User: A tryptophan on a β-strand sits in the binding site of my target, a cupin type-2 domain-containing protein from unclassified Candidatus Rokubacteria. How does my 65-residue minibinder meet it?

Target: MPIASLFDGQAPGSIIVSRKKDYPVVTFDGSSERWTVLGAGLFQGKIRAVVSTLGARSRGVTTEKVVIKPGQMKLFYVLQGKVVLHYNGDRHVLETGDSALLDGGTPHGWENLGGKQAAALWVILG

Starting binder: MKKKEKKKININFEGASPSDASRDLLKSYLGEAVEVVNDQFGAAGLVSKENLKRQADEFLEKRFQ

Reply: Every structure and binding outcome here is a computed prediction, not a measurement. The binder's helix covers target Trp35 with Val36, Val37, Gln40 and Phe41, while its strand pairs with the target backbone at Val25 and Thr27. Each mutant is made from, and compared with, the best binder so far, called the reference.

User: Binder Gly15 only grazes target Tyr23. Would you expect Gly15→Phe to destabilise the complex?

Reply: No, the complex is likely stabilised, and this mutant becomes the reference. The ring rests on target Pro24, as binder Ala33 now does, and binder Ser19 gains a hydrogen bond to target Asp22. Covering the nonpolar proline plausibly helps.

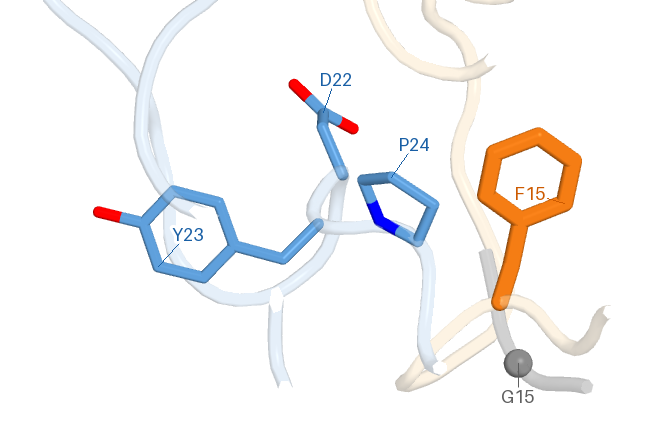
Gly15→Phe near target Asp22, Tyr23 and Pro24, with the old side chain gray, the new one orange and target residues blue. Only one of the repeated predictions is pictured each time, with dashes for its possible hydrogen bonds; the discussion ignores those that don't recur across predictions.

User: Given that hydrogen bond to target Asp22, is Ser19→Thr worth synthesizing for tighter predicted binding?

Reply: Probably not; predicted binding looks unchanged. Threonine also carries a hydroxyl and keeps the bond.

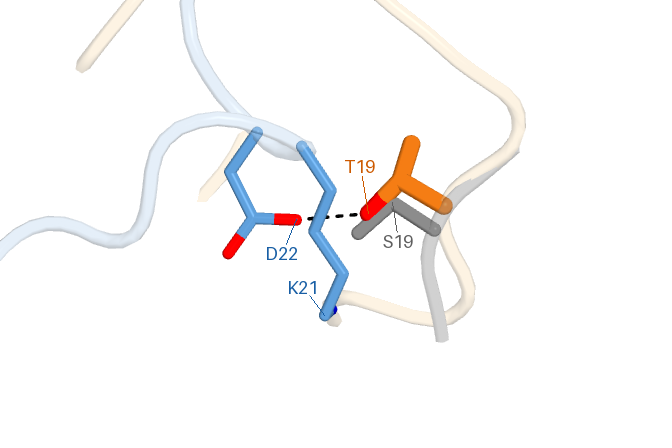
Ser19→Thr beside target Lys21 and Asp22.

User: Binder Asp20 forms a salt bridge with target Lys21, Asp24 has no lasting contact, and Ala43 brushes target Val67 and Lys69. Can Asp20→Thr + Asp24→Thr + Ala43→Ser be expected to out-bind the reference?

Reply: No, it is predicted to tie. Thr20 and Ser43 only skim the target, so the lost salt bridge seems dispensable in this combination.

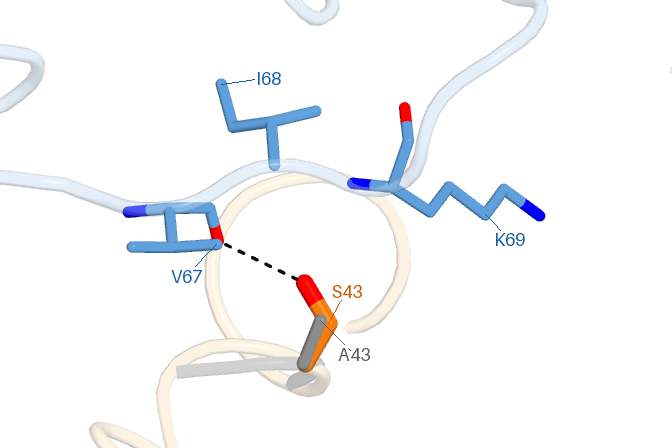
Ala43→Ser beside target Val67, Ile68 and Lys69.

User: Binder Gln40 lies against target Trp35 and Ile124 and hydrogen-bonds to Gln72 and Lys74. Is Gln40→Glu bad news for predicted binding?

Reply: Neither good nor bad, as modelled. Glutamate stays on target Trp35, forms a salt bridge with Lys74 and hydrogen-bonds to Thr62, perhaps offsetting the lost Gln72 and Ile124 contacts.

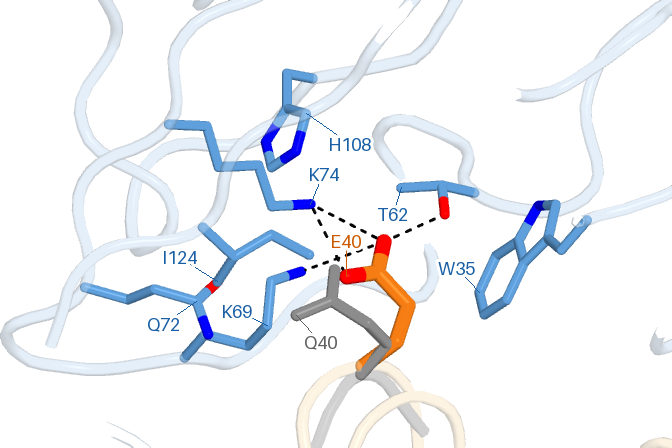
Gln40→Glu among target Trp35, Thr62, Gln72 and Lys74.

User: Binder Asn12 hydrogen-bonds to target Asp29 and the Thr27 backbone. Binder Phe41 nestles among target Phe28, Trp35, Val61 and Val66, while Ala43 makes only glancing contact. Could Asn12→Thr + Phe41→Trp + Ala43→Met cost some modelled grip?

Reply: Yes, the predicted grip loosens. Thr12 loses target Asp29, Trp41 trades target Val66 for Thr62, and binder Ala16 loses its backbone bond to target Tyr23. The larger ring may fit less well, but no mutation can be singled out.

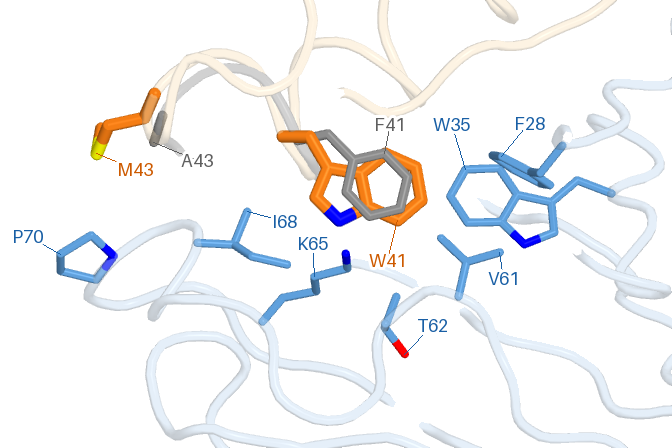
Phe41→Trp + Ala43→Met with target Phe28, Trp35, Val61 and Ile68.

User: Binder Ala16 pairs with the backbone of target Tyr23, Leu30 grazes target Pro24, and Ala33 sits on target Pro24 and Val37. Would you expect Ala16→Val + Leu30→Met + Ala33→Leu to destabilise the complex?

Reply: Yes, likely by a large margin. Met30 and Leu33 both press on target Pro24, and Leu33 reaches Val26, but Val16 loses the backbone bond. Extra bulk may prevent close strand pairing.

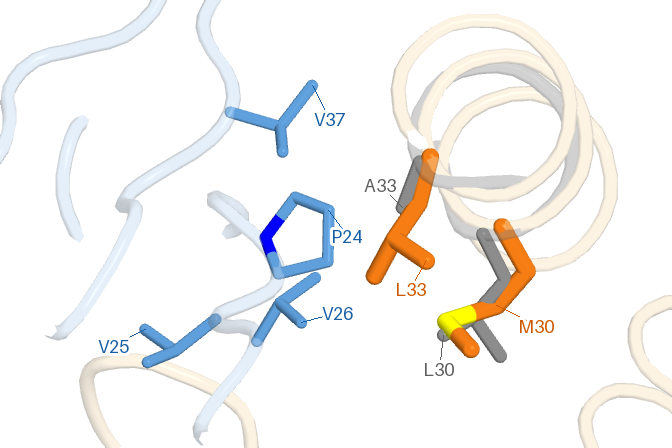
Leu30→Met + Ala33→Leu against target Pro24, Val26 and Val37.

User: Binder Phe13 covers target Val26, and Glu14 makes a backbone bond to target Val25 and a salt bridge with Arg34. Ala43 is peripheral. Do the predictions make Phe13→Arg + Glu14→Arg + Ala43→Glu worth synthesizing?

Reply: No, it is predicted to bind far worse. Glu43 reaches target Val67, but the Val26 packing, Val25 bond and salt bridge vanish. Arg13 lies near target Arg34, so charge repulsion probably contributes.

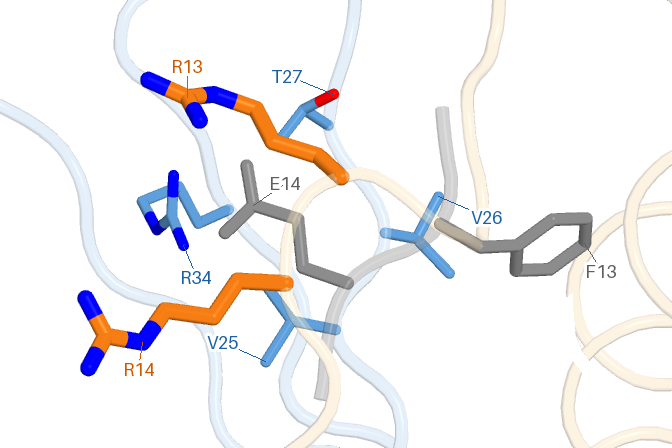
Phe13→Arg + Glu14→Arg near target Val25, Val26, Thr27 and Arg34.

User: Binder Pro18 brushes target Lys21, the partner of binder Asp20. Binder Tyr29 hydrogen-bonds to target Ser18 and contacts Asp22, Pro24, Gly39 and Ala40. Can Pro18→Val + Asp20→Glu + Tyr29→Ile beat the reference in predicted binding?

Reply: No, it is expected to fall far short. Val18 and Glu20 make no lasting contact, Ile29 keeps only target Asp22 and Pro24, and binder Ala16 loses its backbone bond. Any of these losses could contribute.

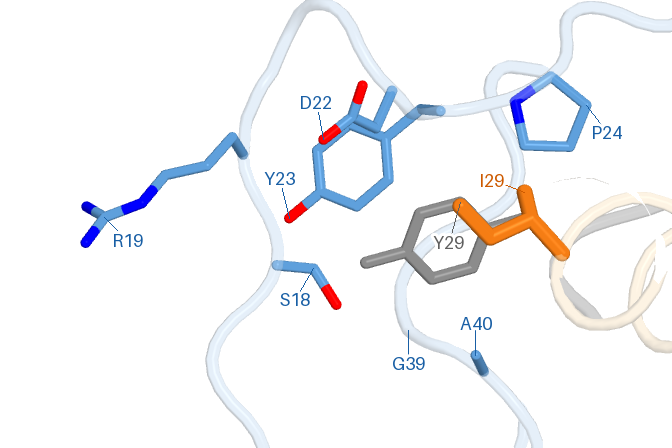
Tyr29→Ile among target Ser18, Asp22, Pro24 and Ala40.

User: Binder Phe13 and Ala16 engage target Val26 and Tyr23 respectively, while Ser22 has no persistent target partner. Is Phe13→Met + Ala16→Gly + Ser22→Ala bad news for modelled binding?

Reply: Yes, the prediction is very bad news. Met13 merely skims target Val25 and Val26, and Gly16 loses the backbone bond. Both replacements are more flexible, which may unsettle the strand.

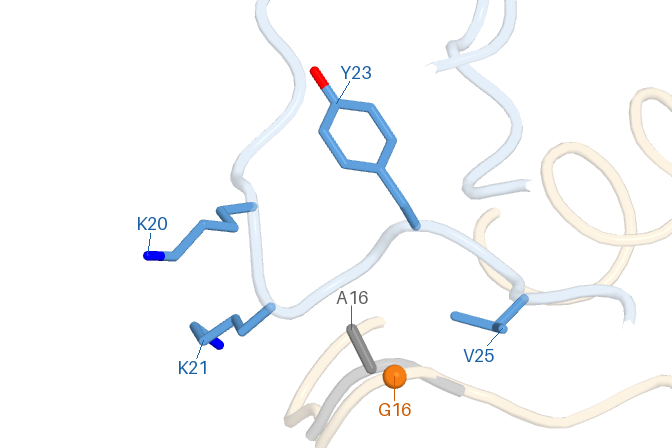
Ala16→Gly near target Lys20, Lys21, Tyr23 and Val25.

User: Binder Ser28 grazes target Ala40, Leu46 leans on target Val66, and Phe13 covers target Val26. Could Phe13→Leu + Ser28→Lys + Leu46→Ala weaken the predicted grip?

Reply: Yes, the computed grip loosens greatly. Leu13 hardly reaches target Val26, Ala46 loses contact, and Lys28 adds none. Binder Ile11 also leaves Val26 and Ala16 loses its backbone bond, suggesting a poorly seated strand.

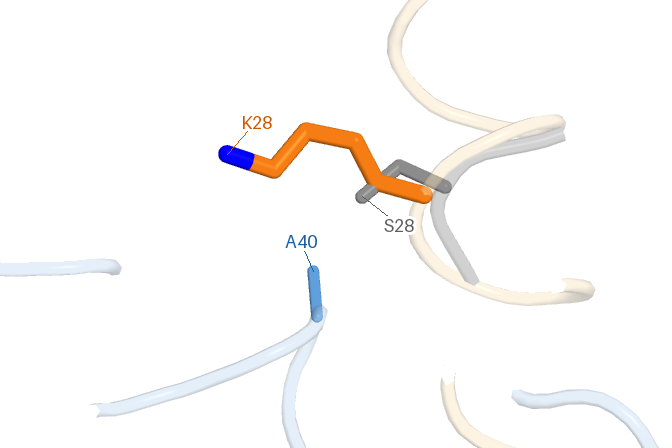
Ser28→Lys beside target Ala40.

User: Binder Ser22 makes no regular target contact. Would you expect Ser22→Ile alone to destabilise the complex?

Reply: Yes, it is likely strongly destabilised. Ile22 has no regular target contact either, so the contacts do not explain this. A branched, nonpolar side chain might disturb the binder's loop.

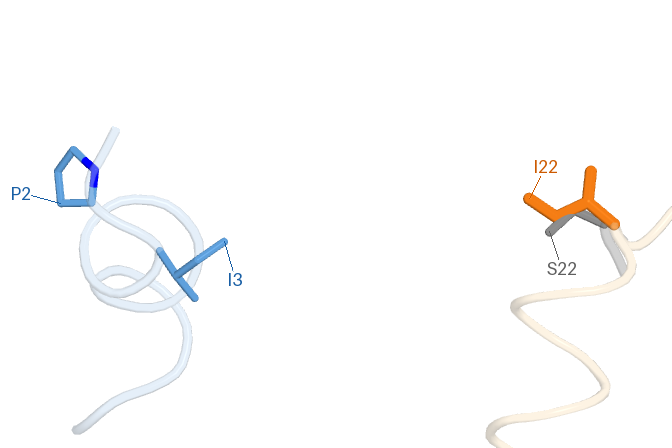
Ser22→Ile with target Pro2 and Ile3.

User: Binder Leu46 rests on target Val66. Is Leu46→Tyr worth making for higher predicted affinity?

Reply: Probably not; computed binding is about the same. Tyrosine lies against target Lys65 and hydrogen-bonds to the Val66 backbone, apparently an even exchange.

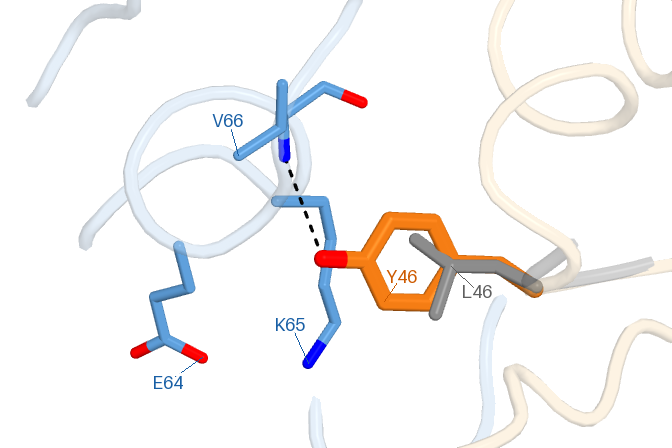
Leu46→Tyr beside target Glu64, Lys65 and Val66.

User: Binder Ala16 pairs with target Tyr23, Ala33 contacts target Pro24 and Val37, and Glu35 brushes target Arg48. Can Ala16→Tyr + Ala33→Phe + Glu35→Asp be expected to out-bind the reference?

Reply: No, predicted binding falls far short. Tyr16 meets target Lys20, Lys21 and Val25 but loses the backbone bond, and Phe33 trades target Val37 for Val26. The rings may be too large for these spaces, though their effects cannot be separated.

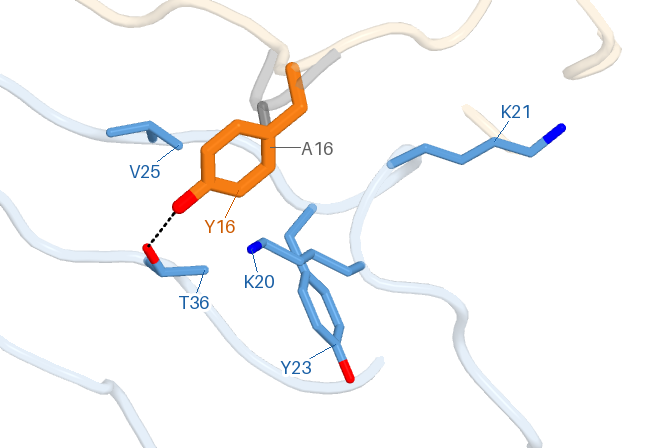
Ala16→Tyr among target Lys20, Lys21, Tyr23 and Val25.

User: Binder Asn12 bonds to target Asp29 and the Thr27 backbone. Is Asn12→Lys bad news for predicted binding?

Reply: No, it is modelled as neutral. The backbone bond survives and the Asp29 bond goes, so that loss alone probably does not explain the setback in the mutant containing Asn12→Thr.

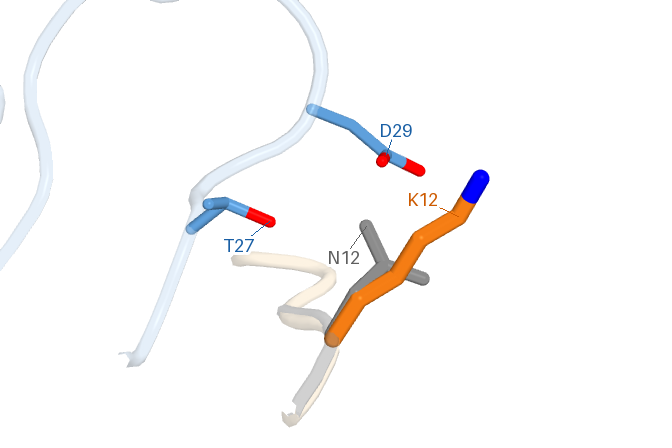
Asn12→Lys beside target Thr27 and Asp29.

User: Binder Ser17 touches target Lys21 and hydrogen-bonds to its backbone, and Ser28 grazes target Ala40. Binder Tyr29 spans target Ser18, Asp22, Pro24, Gly39 and Ala40. Could Ser17→Gly + Ser28→Arg + Tyr29→His cost some modelled grip?

Reply: No, the predicted grip tightens, and this becomes the reference, retaining Gly15→Phe. Gly17 pairs backbone to backbone with target Lys21. Arg28 lies against target Ile16 and Ala40 and hydrogen-bonds to the Ala40 backbone. His29 contacts target Asp22, Tyr23, Pro24 and Ala40, without the Ser18 bond, and binder Phe15 no longer rests on Pro24. The new bonds may outweigh those losses, but credit belongs to the mutations together.

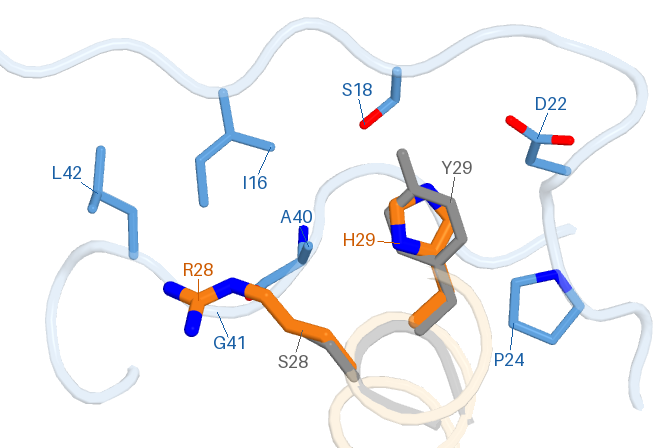
Ser28→Arg + Tyr29→His among target Ile16, Asp22, Pro24 and Ala40.

User: Binder Ser19 now both presses against target Asp22 and hydrogen-bonds to it. Do the predictions make Ser19→Thr worth synthesizing in this background?

Reply: Probably not; expected binding is again unchanged. Threonine keeps both contacts, and its methyl group seems to add nothing.

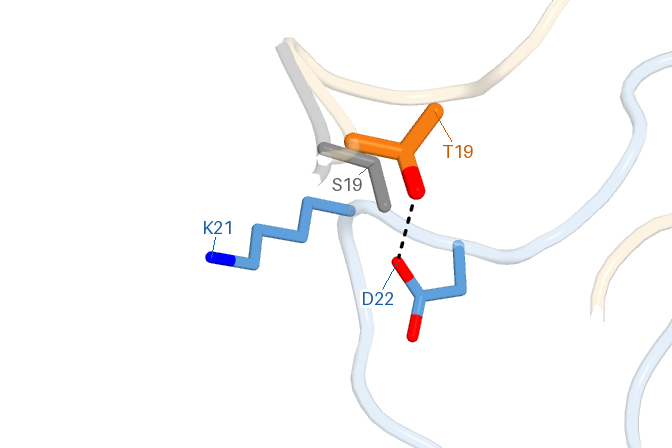
Ser19→Thr near target Lys21 and Asp22.

User: Binder Gln40 still contacts target Trp35, Gln72, Lys74 and Ile124. Can Gln40→Glu beat this reference in computed binding?

Reply: No, a tie is predicted. Glutamate keeps target Trp35 and forms a salt bridge with Lys74, which may again balance losing Gln72 and Ile124.

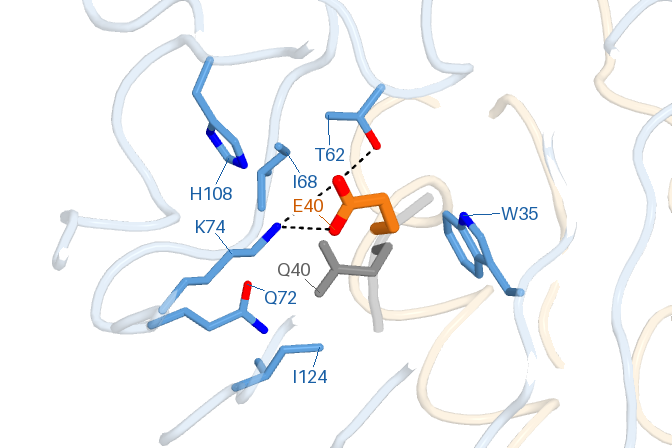
Gln40→Glu among target Trp35, Gln72, Lys74 and Ile124.

User: Binder Ile9 leans on target Phe28. Is Ile9→Leu bad news for expected binding?

Reply: Neither good nor bad, by the prediction. Leucine is similar in size and hydrophobicity, and meets the same ring.

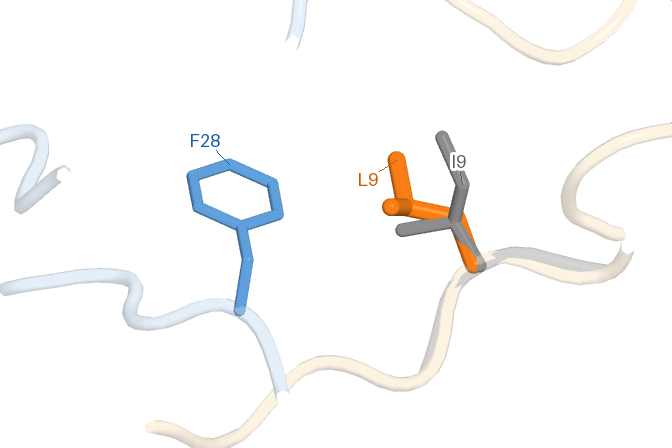
Ile9→Leu against target Phe28.

User: Binder Asn12 still bonds to target Thr27 and Asp29. Could Asn12→His loosen the predicted grip?

Reply: No, the modelled grip stays as before. Histidine keeps both bonds. Together with the lysine result, this suggests that the position tolerates different side chains.

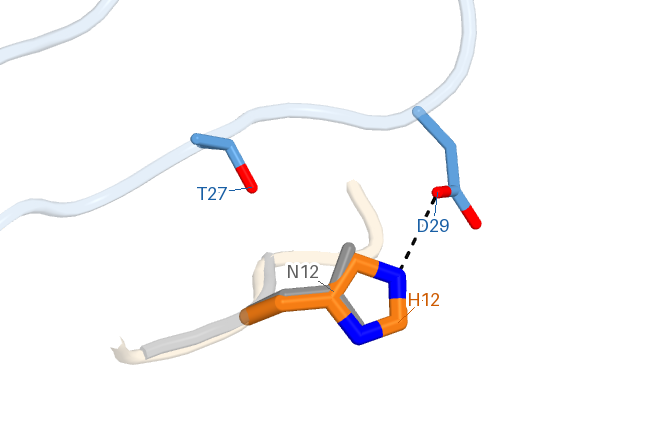
Asn12→His beside target Thr27 and Asp29.

User: Which design comes out best overall?

Reply: The one carrying Gly15→Phe + Ser17→Gly + Ser28→Arg + Tyr29→His. It is predicted to bind far better than the start, with a confidently modelled interface.

Final binder: MKKKEKKKININFEFAGPSDASRDLLKRHLGEAVEVVNDQFGAAGLVSKENLKRQADEFLEKRFQ

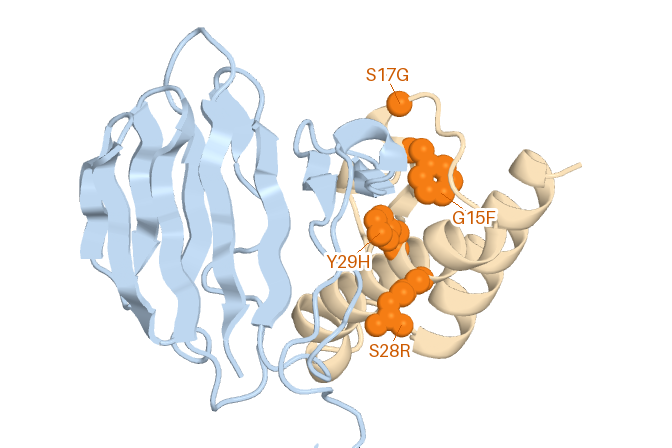
The whole final complex, with the target pale blue, the binder pale orange and side chains that differ from the start as orange spheres.

User: What does this target want from a binder?

Reply: The predictions favor backbone pairing, with binder Asn10, Asn12, Glu14, Ala16 and Gly17 bonded to target Asp29, Thr27, Val25, Tyr23 and Lys21 respectively. Along that stretch they favor nonpolar Ile11 and aromatic Phe13 over target Val26, an acid at binder position 14 facing target Arg34, phenylalanine rather than glycine at 15, and alanine at 16.

On the binder's helix, the favored design keeps Ala33 small and surrounds target Trp35 with nonpolar Val36, Val37 and Phe41, plus glutamine or glutamate at 40. Its acidic Glu32 and Asp39 meet target Arg48 and Lys69, though no mutant tests them. Binder Arg28 and His29, both beside target Ala40, are favored as a set with Gly17.

The predictions argue against isoleucine at binder position 22. On evidence from combined mutations only, they also discourage replacing Phe13 or Ala16, enlarging Ala33 or Phe41, putting isoleucine at 29, and placing positive charge near target Arg34. The single substitutions at binder positions 9, 12, 19, 40 and 46 are tolerated but bring no predicted gain.